A nanobody against a lysine-bearing strand of a T9SS sorting domain

A lysine projected from one strand of the target, offering both a positive charge and a long aliphatic stem, beside a tyrosine and a valine on a neighbouring strand. The target was a T9SS type A sorting domain-containing protein from an uncultured Chryseobacterium sp., possibly a single domain of it, and the binder was a nanobody of 113 residues. Every structure described here, and every gain, loss or lack of change, was estimated by computation rather than measured.

Target sequence: MRRTILATNDVKADADNWVIYPNPSSAGEKLYIKTKNSRNLTVTVSDMSGRVIEKPSLSEEGNGTLRINHHLEKGVYMLQVSDGKESKSSKLIIK

Starting nanobody sequence: QVQLQESGGGLVQAGGSLRLSCAASGNTDSILAMGWYRQAPGKEREFVAAIFWDDDTYYADSVKGRFTISRDNAKNTVYLQMNSLKPEDTAVYYCASGNPEYWGQGTQVTVSS

The predicted pose of the binder on its target:
């Protein structure tokens, strides 16, 4: 882990290796991760209070695309993607 | 910081075509995806199309076969070719980056019957 001396957020900045789309997503719309070369990705979905809601399975769709098999209702969530080495969280909006 | 600037919006008759452009500037080297969203009056913003670092593409069902997203990496510019336009395509179209997330100011597209 590399630390930036001048920053108050001292976690190692991830090289972003994946994109979650669409976001915002409509209810009933499929949700995907497009990834460069990562293996063993896991997804954890939390509400805005930090409570874990779901750990959806991922289905391979080819060409670096994984479908997130979620059952989320409308709302705003935090979605954490991890490759076992590093993780990144982003806001997910289901409309 | 990344700045996204849309252009190419306007008024067009149903059945017509427009090409939107989105120029990216600033620290663009870590952007993994570029795309388009749109928002009609009184509706929530909806996804339209995306293009990824490997030129793979993804389209909303409502525009598939009519819209084409493409990229010119030498110009750091993404295009949305919109053909066979319908009145329901009327909206403000926003360019966005997918990771990291940046948004343009939007360009109005109005399709009259």
């Amino acid at each position: 882990m590399r630390r930036t001396i001048l920053a108050t957020n001292d976690v190692k900045a991830d090289a972003d290796n994946w994109v979650i789309y669409p976001n915002p997503s409509s209810a009933g719309e499929k949700l995907y991760i497009k990834t460069k070369n990562s293996r063993n990705l896991t997804v954890t979905v939390s509400d805005m209070s930090g409570r874990v809601i779901e750990k959806p399975s991922l289905s391979e769709e080819g060409n670096g695309t994984l479908r997130i098999n979620h059952h989320l209702e409308k709302g705003v969530y935090m979605l954490q993607v991890s490759d076992g080495k590093e993780s990144k969280s982003s806001k997910l909006i289901i409309k | 910081q990344v700045q996204l600037q849309e252009s190419g919006g306007g008024l067009v008759q149903a059945g017509g075509s427009l090409r939107l452009s989105c120029a990216a500037s600033g620290n663009t080297d870590s952007i993994l995806a570029m795309g388009w969203y749109r928002q009609a009056p009184g509706k929530e913003r909806e996804f339209v199309a995306a293009i990824f670092w490997d030129d793979d593409t993804y389209y909303a069902d409502s525009v598939k076969g009519r819209f084409t997203i493409s990229r010119d990496n030498a110009k750091n510019t993404v295009y949305l070719q919109m053909n066979s336009l319908k009145p329901e395509d009327t909206a403000v179209y926003y360019c966005a980056s997918g990771n990291p997330e940046y948004w343009g100011q939007g360009t109005q597209v109005t399709v009259s019957s």

Residues were numbered sequentially along each chain, without an antibody numbering scheme. In the starting model, the lysine, K34, formed salt bridges with D54 and D56 of the binder's CDR2. In the same loop, F52 lay against target Y21 and K34, W53 against K34, T35 and K36, and Y58 against Y21 and Y32. From CDR1, L32 covered target D16 through V19, while A33 and the CDR3 residue N99 also touched V19. Framework residues Y37, R45 and F47 reached target P22 through P24 and K95.

The first variant combined L32N, W53K and N99Y, one in each CDR, and scored far below the starting design. No reliable binding pose was obtained. The substitutions removed two hydrophobic side chains from the interface, introduced a positive charge where the tryptophan had met target K34 and K36, and enlarged the residue beside V19. Any of these could have been responsible.

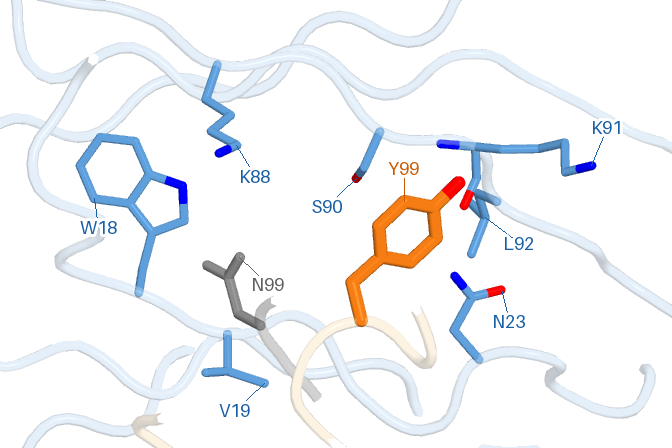
N99Y is shown near target W18, V19, N23 and K91, with the variant laid onto the earlier pose, the old side chain in gray, the new one in orange and target residues in blue. These views use one predicted model apiece and draw its polar contacts as dashes; some don't hold up in repeat predictions, and the text doesn't count them.

M34I, in the binder's CDR1, was predicted to be deleterious. The methionine had made no steady contact with the target, yet the variant could not be placed with confidence. The contacts did not explain this, although a β-branched residue may have disturbed the packing that supports the loop.

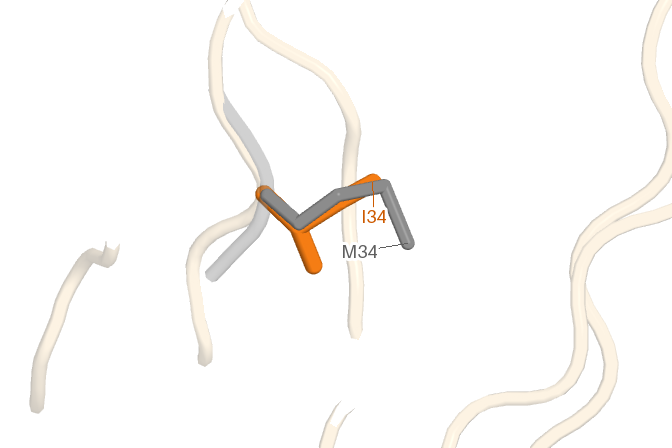
Binder substitution M34I is shown with the variant laid onto the earlier pose and no target residue close enough to draw.

Together, D29S in CDR1 and E101D in CDR3 scored above the starting design and were carried forward. Neither position touched the target consistently before or after, but the neighbouring binder residue P100 came to rest against target N23. An indirect effect on loop conformation was plausible, although this variant could not apportion it between the substitutions.

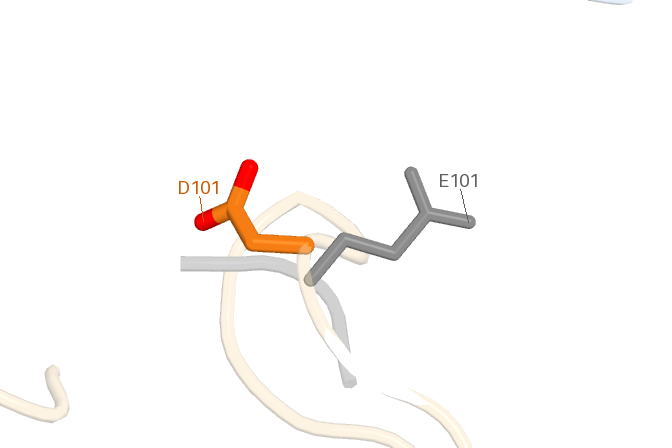
Binder substitution E101D is shown, with no target residue near enough to appear.

The reversion D101E, with S29 retained, scored far below the best design so far. Position 101 still lay clear of the target, but the pose shifted. Binder L32 lost target D16, and N99 lost both its contact with V19 and a hydrogen bond to the backbone of I20. The shorter aspartate therefore mattered in this background, perhaps by holding CDR3 in a suitable shape.

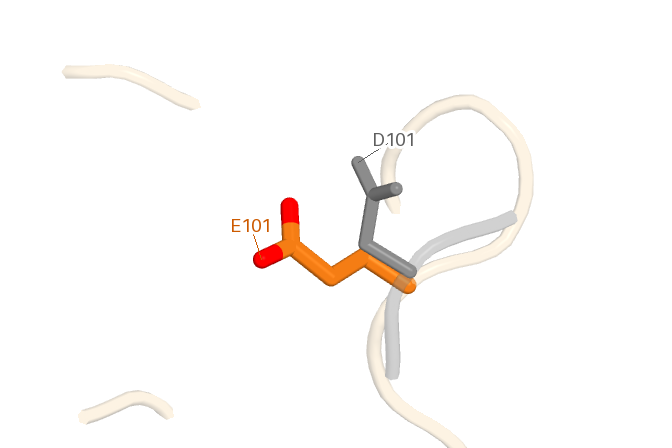
The reversion D101E is shown in the binder, again without nearby target residues.

A variant carrying D56K in CDR2 with G98L and N99V in CDR3 was predicted to be strongly deleterious. The lysine only grazed target K34 and N63, where the aspartate had made a salt bridge and a hydrogen bond. L98 and V99 both met V19, but the hydrogen bonds from position 99 to I20 and N23 disappeared. The binder also shifted, taking Y37 and P100 off N23. Added hydrophobic contact apparently failed to offset the polar losses.

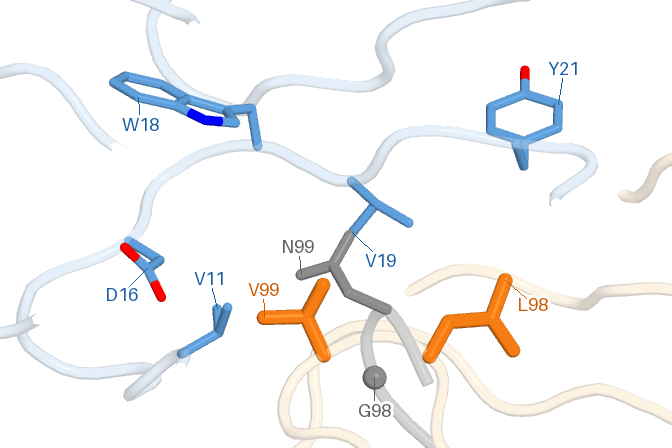
N99V and G98L are shown near target D16, W18, V19 and Y21, with the old binder laid onto the new pose.

F52L, D54A and D56M, all in CDR2, jointly scored far below the best design so far. The variant had no dependable pose. It lacked the ring that had lain against target Y21 and K34 as well as both carboxylates that had paired with K34, so aromatic packing and charge complementarity were removed at once.

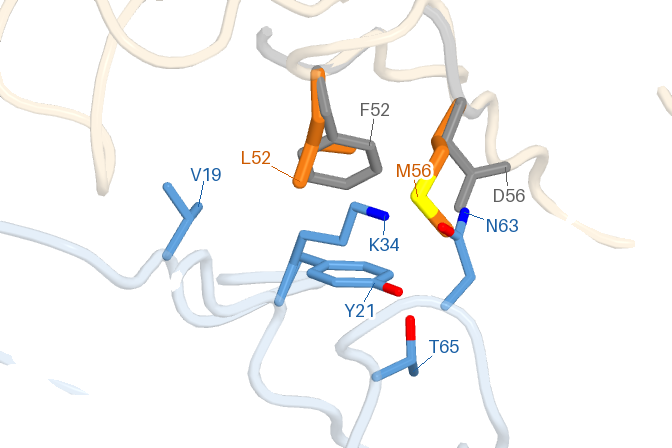
F52L and D56M are shown near target Y21, K34 and N63, with the variant laid onto the earlier pose.

On its own, F52L was also predicted to be strongly deleterious. Even with both aspartates present, the complex could not be modelled confidently. Leucine preserved hydrophobicity, which suggested that the surface formed by target Y21 and K34 called for the breadth and flatness of a ring.

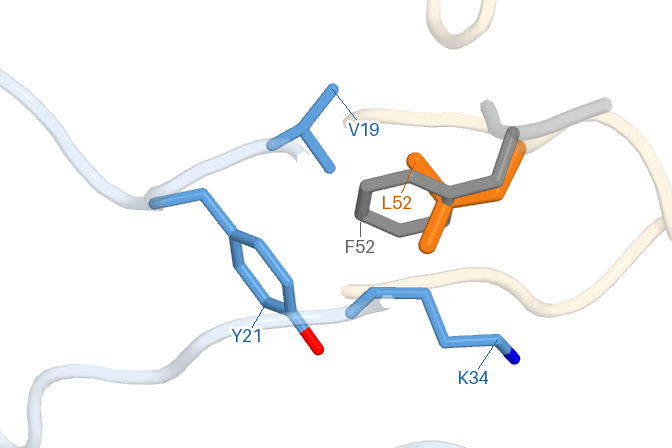
F52L is shown beside target V19, Y21 and K34.

The combination of F52R, D54G and N99D scored far below the best design so far. No convincing pose emerged. Arginine put a positive charge where the ring had met target K34, glycine removed a salt bridge to that lysine, and aspartate lacked the amide donor that asparagine could offer the I20 backbone. Their separate effects could not be resolved.

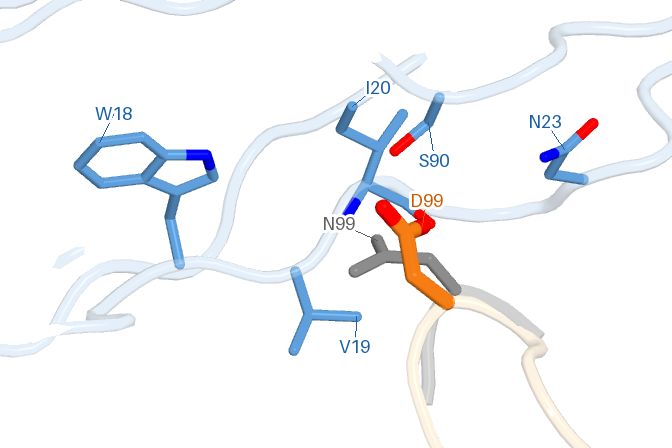
N99D is shown near target V19, I20 and N23, with the variant laid onto the earlier pose.

Pairing F52V with Y58H was predicted to be highly deleterious. V52 still touched target Y21 and K34, and H58 still touched Y21 and Y32. Binder A50 gained contact with Y21, while L32 lost D16. The largely preserved contacts explained little, but the two smaller side chains may have covered the same residues less completely.

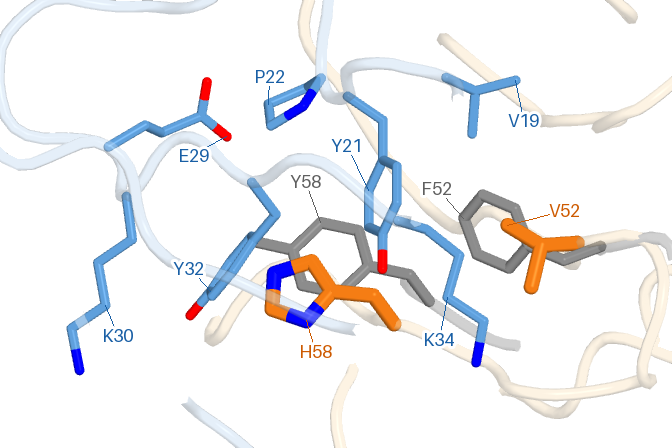
F52V and Y58H are shown with target residues including Y21, Y32 and K34.

N99Y, this time alone, scored far below the best design so far. The asparagine had rested on target V19 and hydrogen-bonded to I20 and N23, whereas the tyrosine variant found no reliable pose. A bulky ring was probably ill suited to a position that approached the target backbone so closely. This substitution might also have sufficed to undermine the first variant.

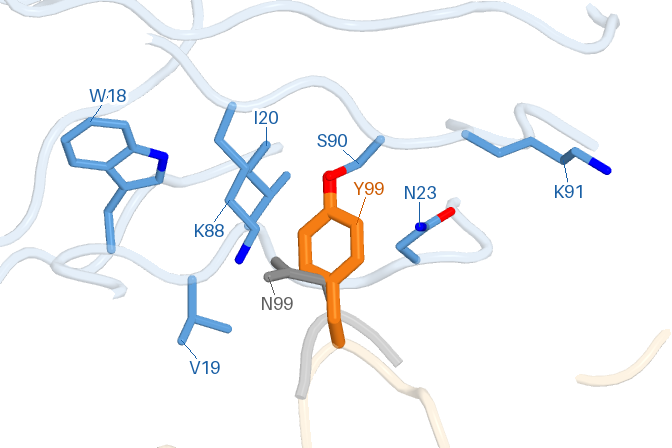
N99Y is shown with target residues including W18, V19, I20 and N23.

P100Q, in CDR3, was predicted to be beneficial and became part of the best design so far. Proline had simply leaned on target N23, whereas glutamine formed a hydrogen bond to its backbone. Binder D54 also gained a hydrogen bond to N63, although framework Y37 lost its contacts with N23 and P24. Since proline cannot donate a hydrogen bond, the gain may have come from giving CDR3 a new polar anchor.

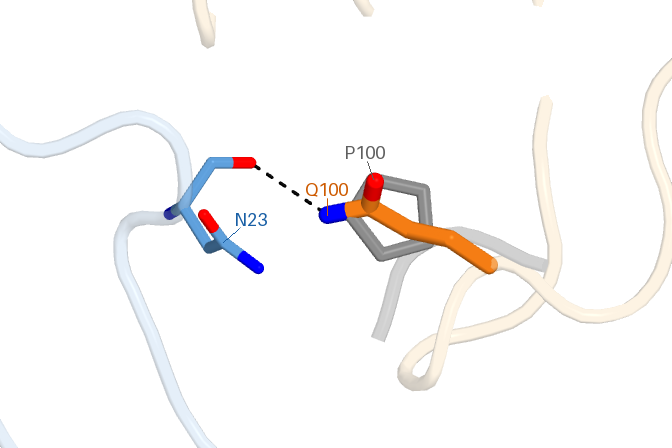
P100Q is shown next to target N23.

Introduced singly, G98L scored below the new best design. Glycine had only brushed target V19 and I20, and leucine settled against V19 and Y21. The pose shifted, however, and although binder Y37 regained its hydrogen bond to N23 and N99 regained V19, Q100 lost its bond to N23. In this background, filling the space seemed to come at the expense of that anchor.

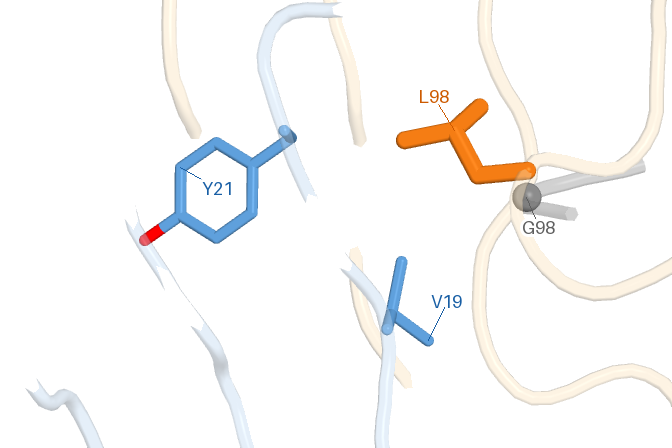
G98L is shown beside target V19 and Y21, with the old binder laid onto the new pose.

The double substitution F52Y and D56Y was predicted to be strongly deleterious. Y52 kept the phenylalanine's contacts, which by now included target V19 as well as Y21 and K34. Y56 lay against K34 without the salt bridge or the hydrogen bond to N63. Binder D54 also lost N63, and A33 lost V19. The missing charge was a likely cause, but a cost from the new hydroxyl at position 52 could not be excluded.

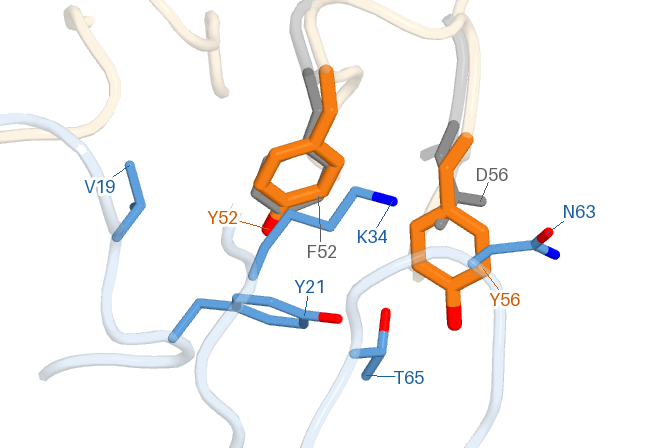
F52Y and D56Y are shown with target V19, Y21, K34, N63 and T65.

F52V by itself scored far below the best design so far. The phenylalanine had spanned target V19, Y21 and K34, and with valine the binder could no longer be positioned reliably. Like the leucine result, this suggested that an aliphatic side chain could not replace the ring.

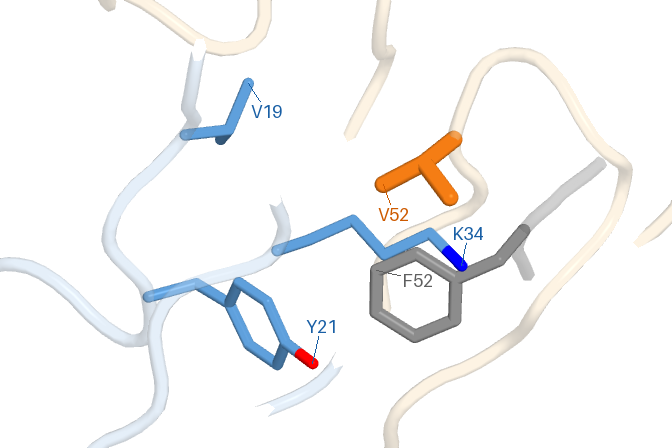
F52V is shown beside target V19, Y21 and K34.

A strongly deleterious effect was predicted for L32G combined with Y58L. The binder's G32 retained only a glancing contact with target D16, where leucine had covered D16 through V19. L58 kept Y21 but gave up the tyrosine's contacts with P22 and Y32 and its hydrogen bond to target E29. Binder W53 gained V19, while D54 lost N63. Trimming two separate parts of the interface probably left too little buried surface.

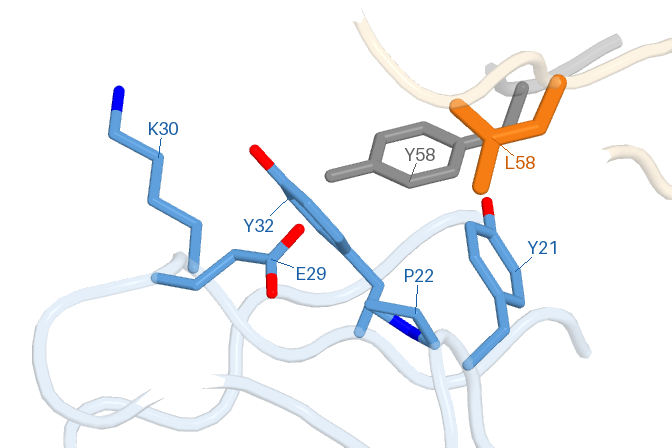
Y58L is shown with target residues including Y21, P22, E29 and Y32.

Y58W scored below the best design so far. Tryptophan maintained contact with target Y21 and P22 but lost Y32 and the hydrogen bond to E29, while binder N99 picked up D16. Aromatic character alone thus seemed insufficient here, and the tyrosine's shape and hydroxyl may both have contributed.

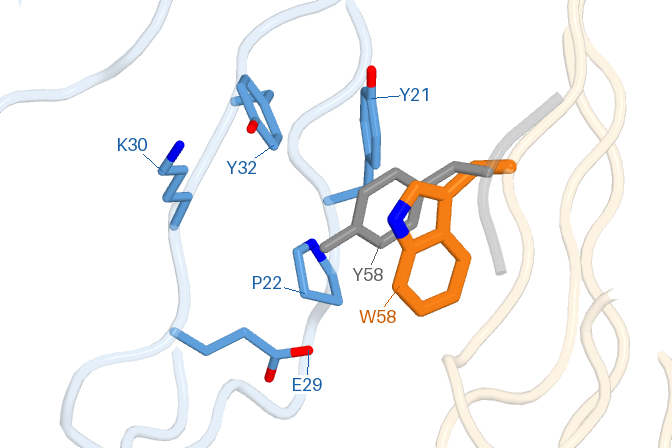
Y58W is shown with target residues including Y21, P22, E29 and Y32.

I31V and L32D in CDR1, together with G98L in CDR3, were predicted to be beneficial and were retained. Position 31 remained without a steady contact. D32 exchanged the leucine's packing along target D16 through V19 for a salt bridge with K36, and L98 lay against V19. Binder S30 gained A13, W53 gained V19, and N99 reached D16. Because G98L alone had been deleterious, its effect may have depended on context, with L98 and W53 covering the valine that L32 had vacated. No single substitution could be credited.

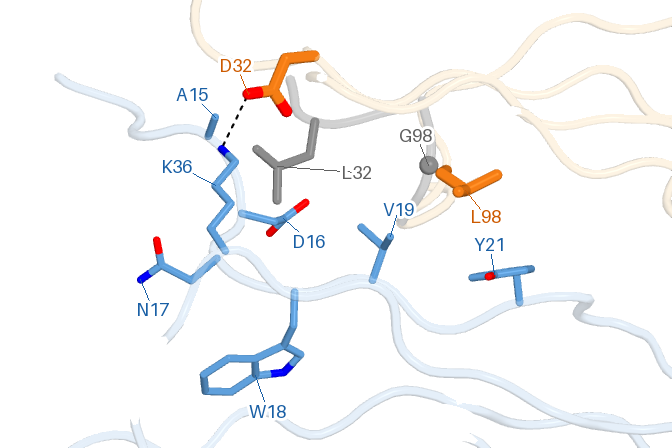
L32D and G98L are shown with target residues including D16, V19, Y21 and K36.

This variant was the best design overall. It carried D29S, I31V, L32D, G98L, P100Q and E101D, scored far above the starting design, and had a confidently predicted interface.

Final nanobody sequence: QVQLQESGGGLVQAGGSLRLSCAASGNTSSVDAMGWYRQAPGKEREFVAAIFWDDDTYYADSVKGRFTISRDNAKNTVYLQMNSLKPEDTAVYYCASLNQDYWGQGTQVTVSS

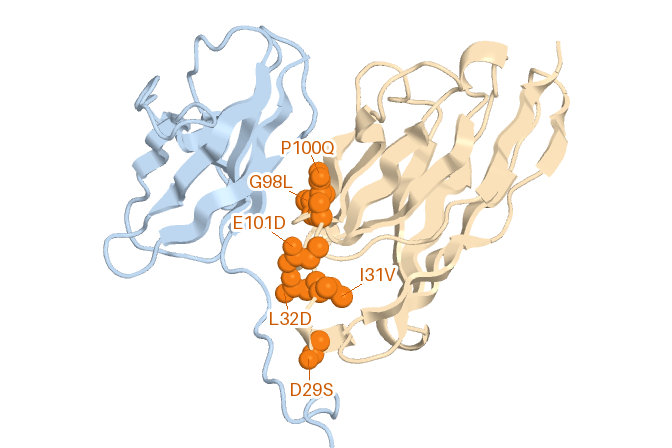
The final complex is shown with the target in pale blue, the binder in pale orange and the side chains that differ from the start as orange spheres.

The predictions favored a binder that covered target V19, Y21 and the stem of K34 with aromatic side chains. Phenylalanine at binder position 52 had the clearest support, followed by tyrosine at 58, while W53 extended the contact to K36. Around this core, the favored design placed aspartates at 54 and 56 to meet K34 and N63, and at 32 to meet K36, although these positions and W53 were only ever changed in combination. In CDR3, the predictions favored a compact asparagine at 99, glutamine at 100 for the N23 backbone, and aspartate over glutamate at 101, with leucine at 98 favored only alongside the CDR1 changes. They argued against aliphatic residues at 52, tryptophan at 58, tyrosine at 99 and isoleucine at binder position 34, and, less directly, against removing the negative charge or adding a positive one near target K34.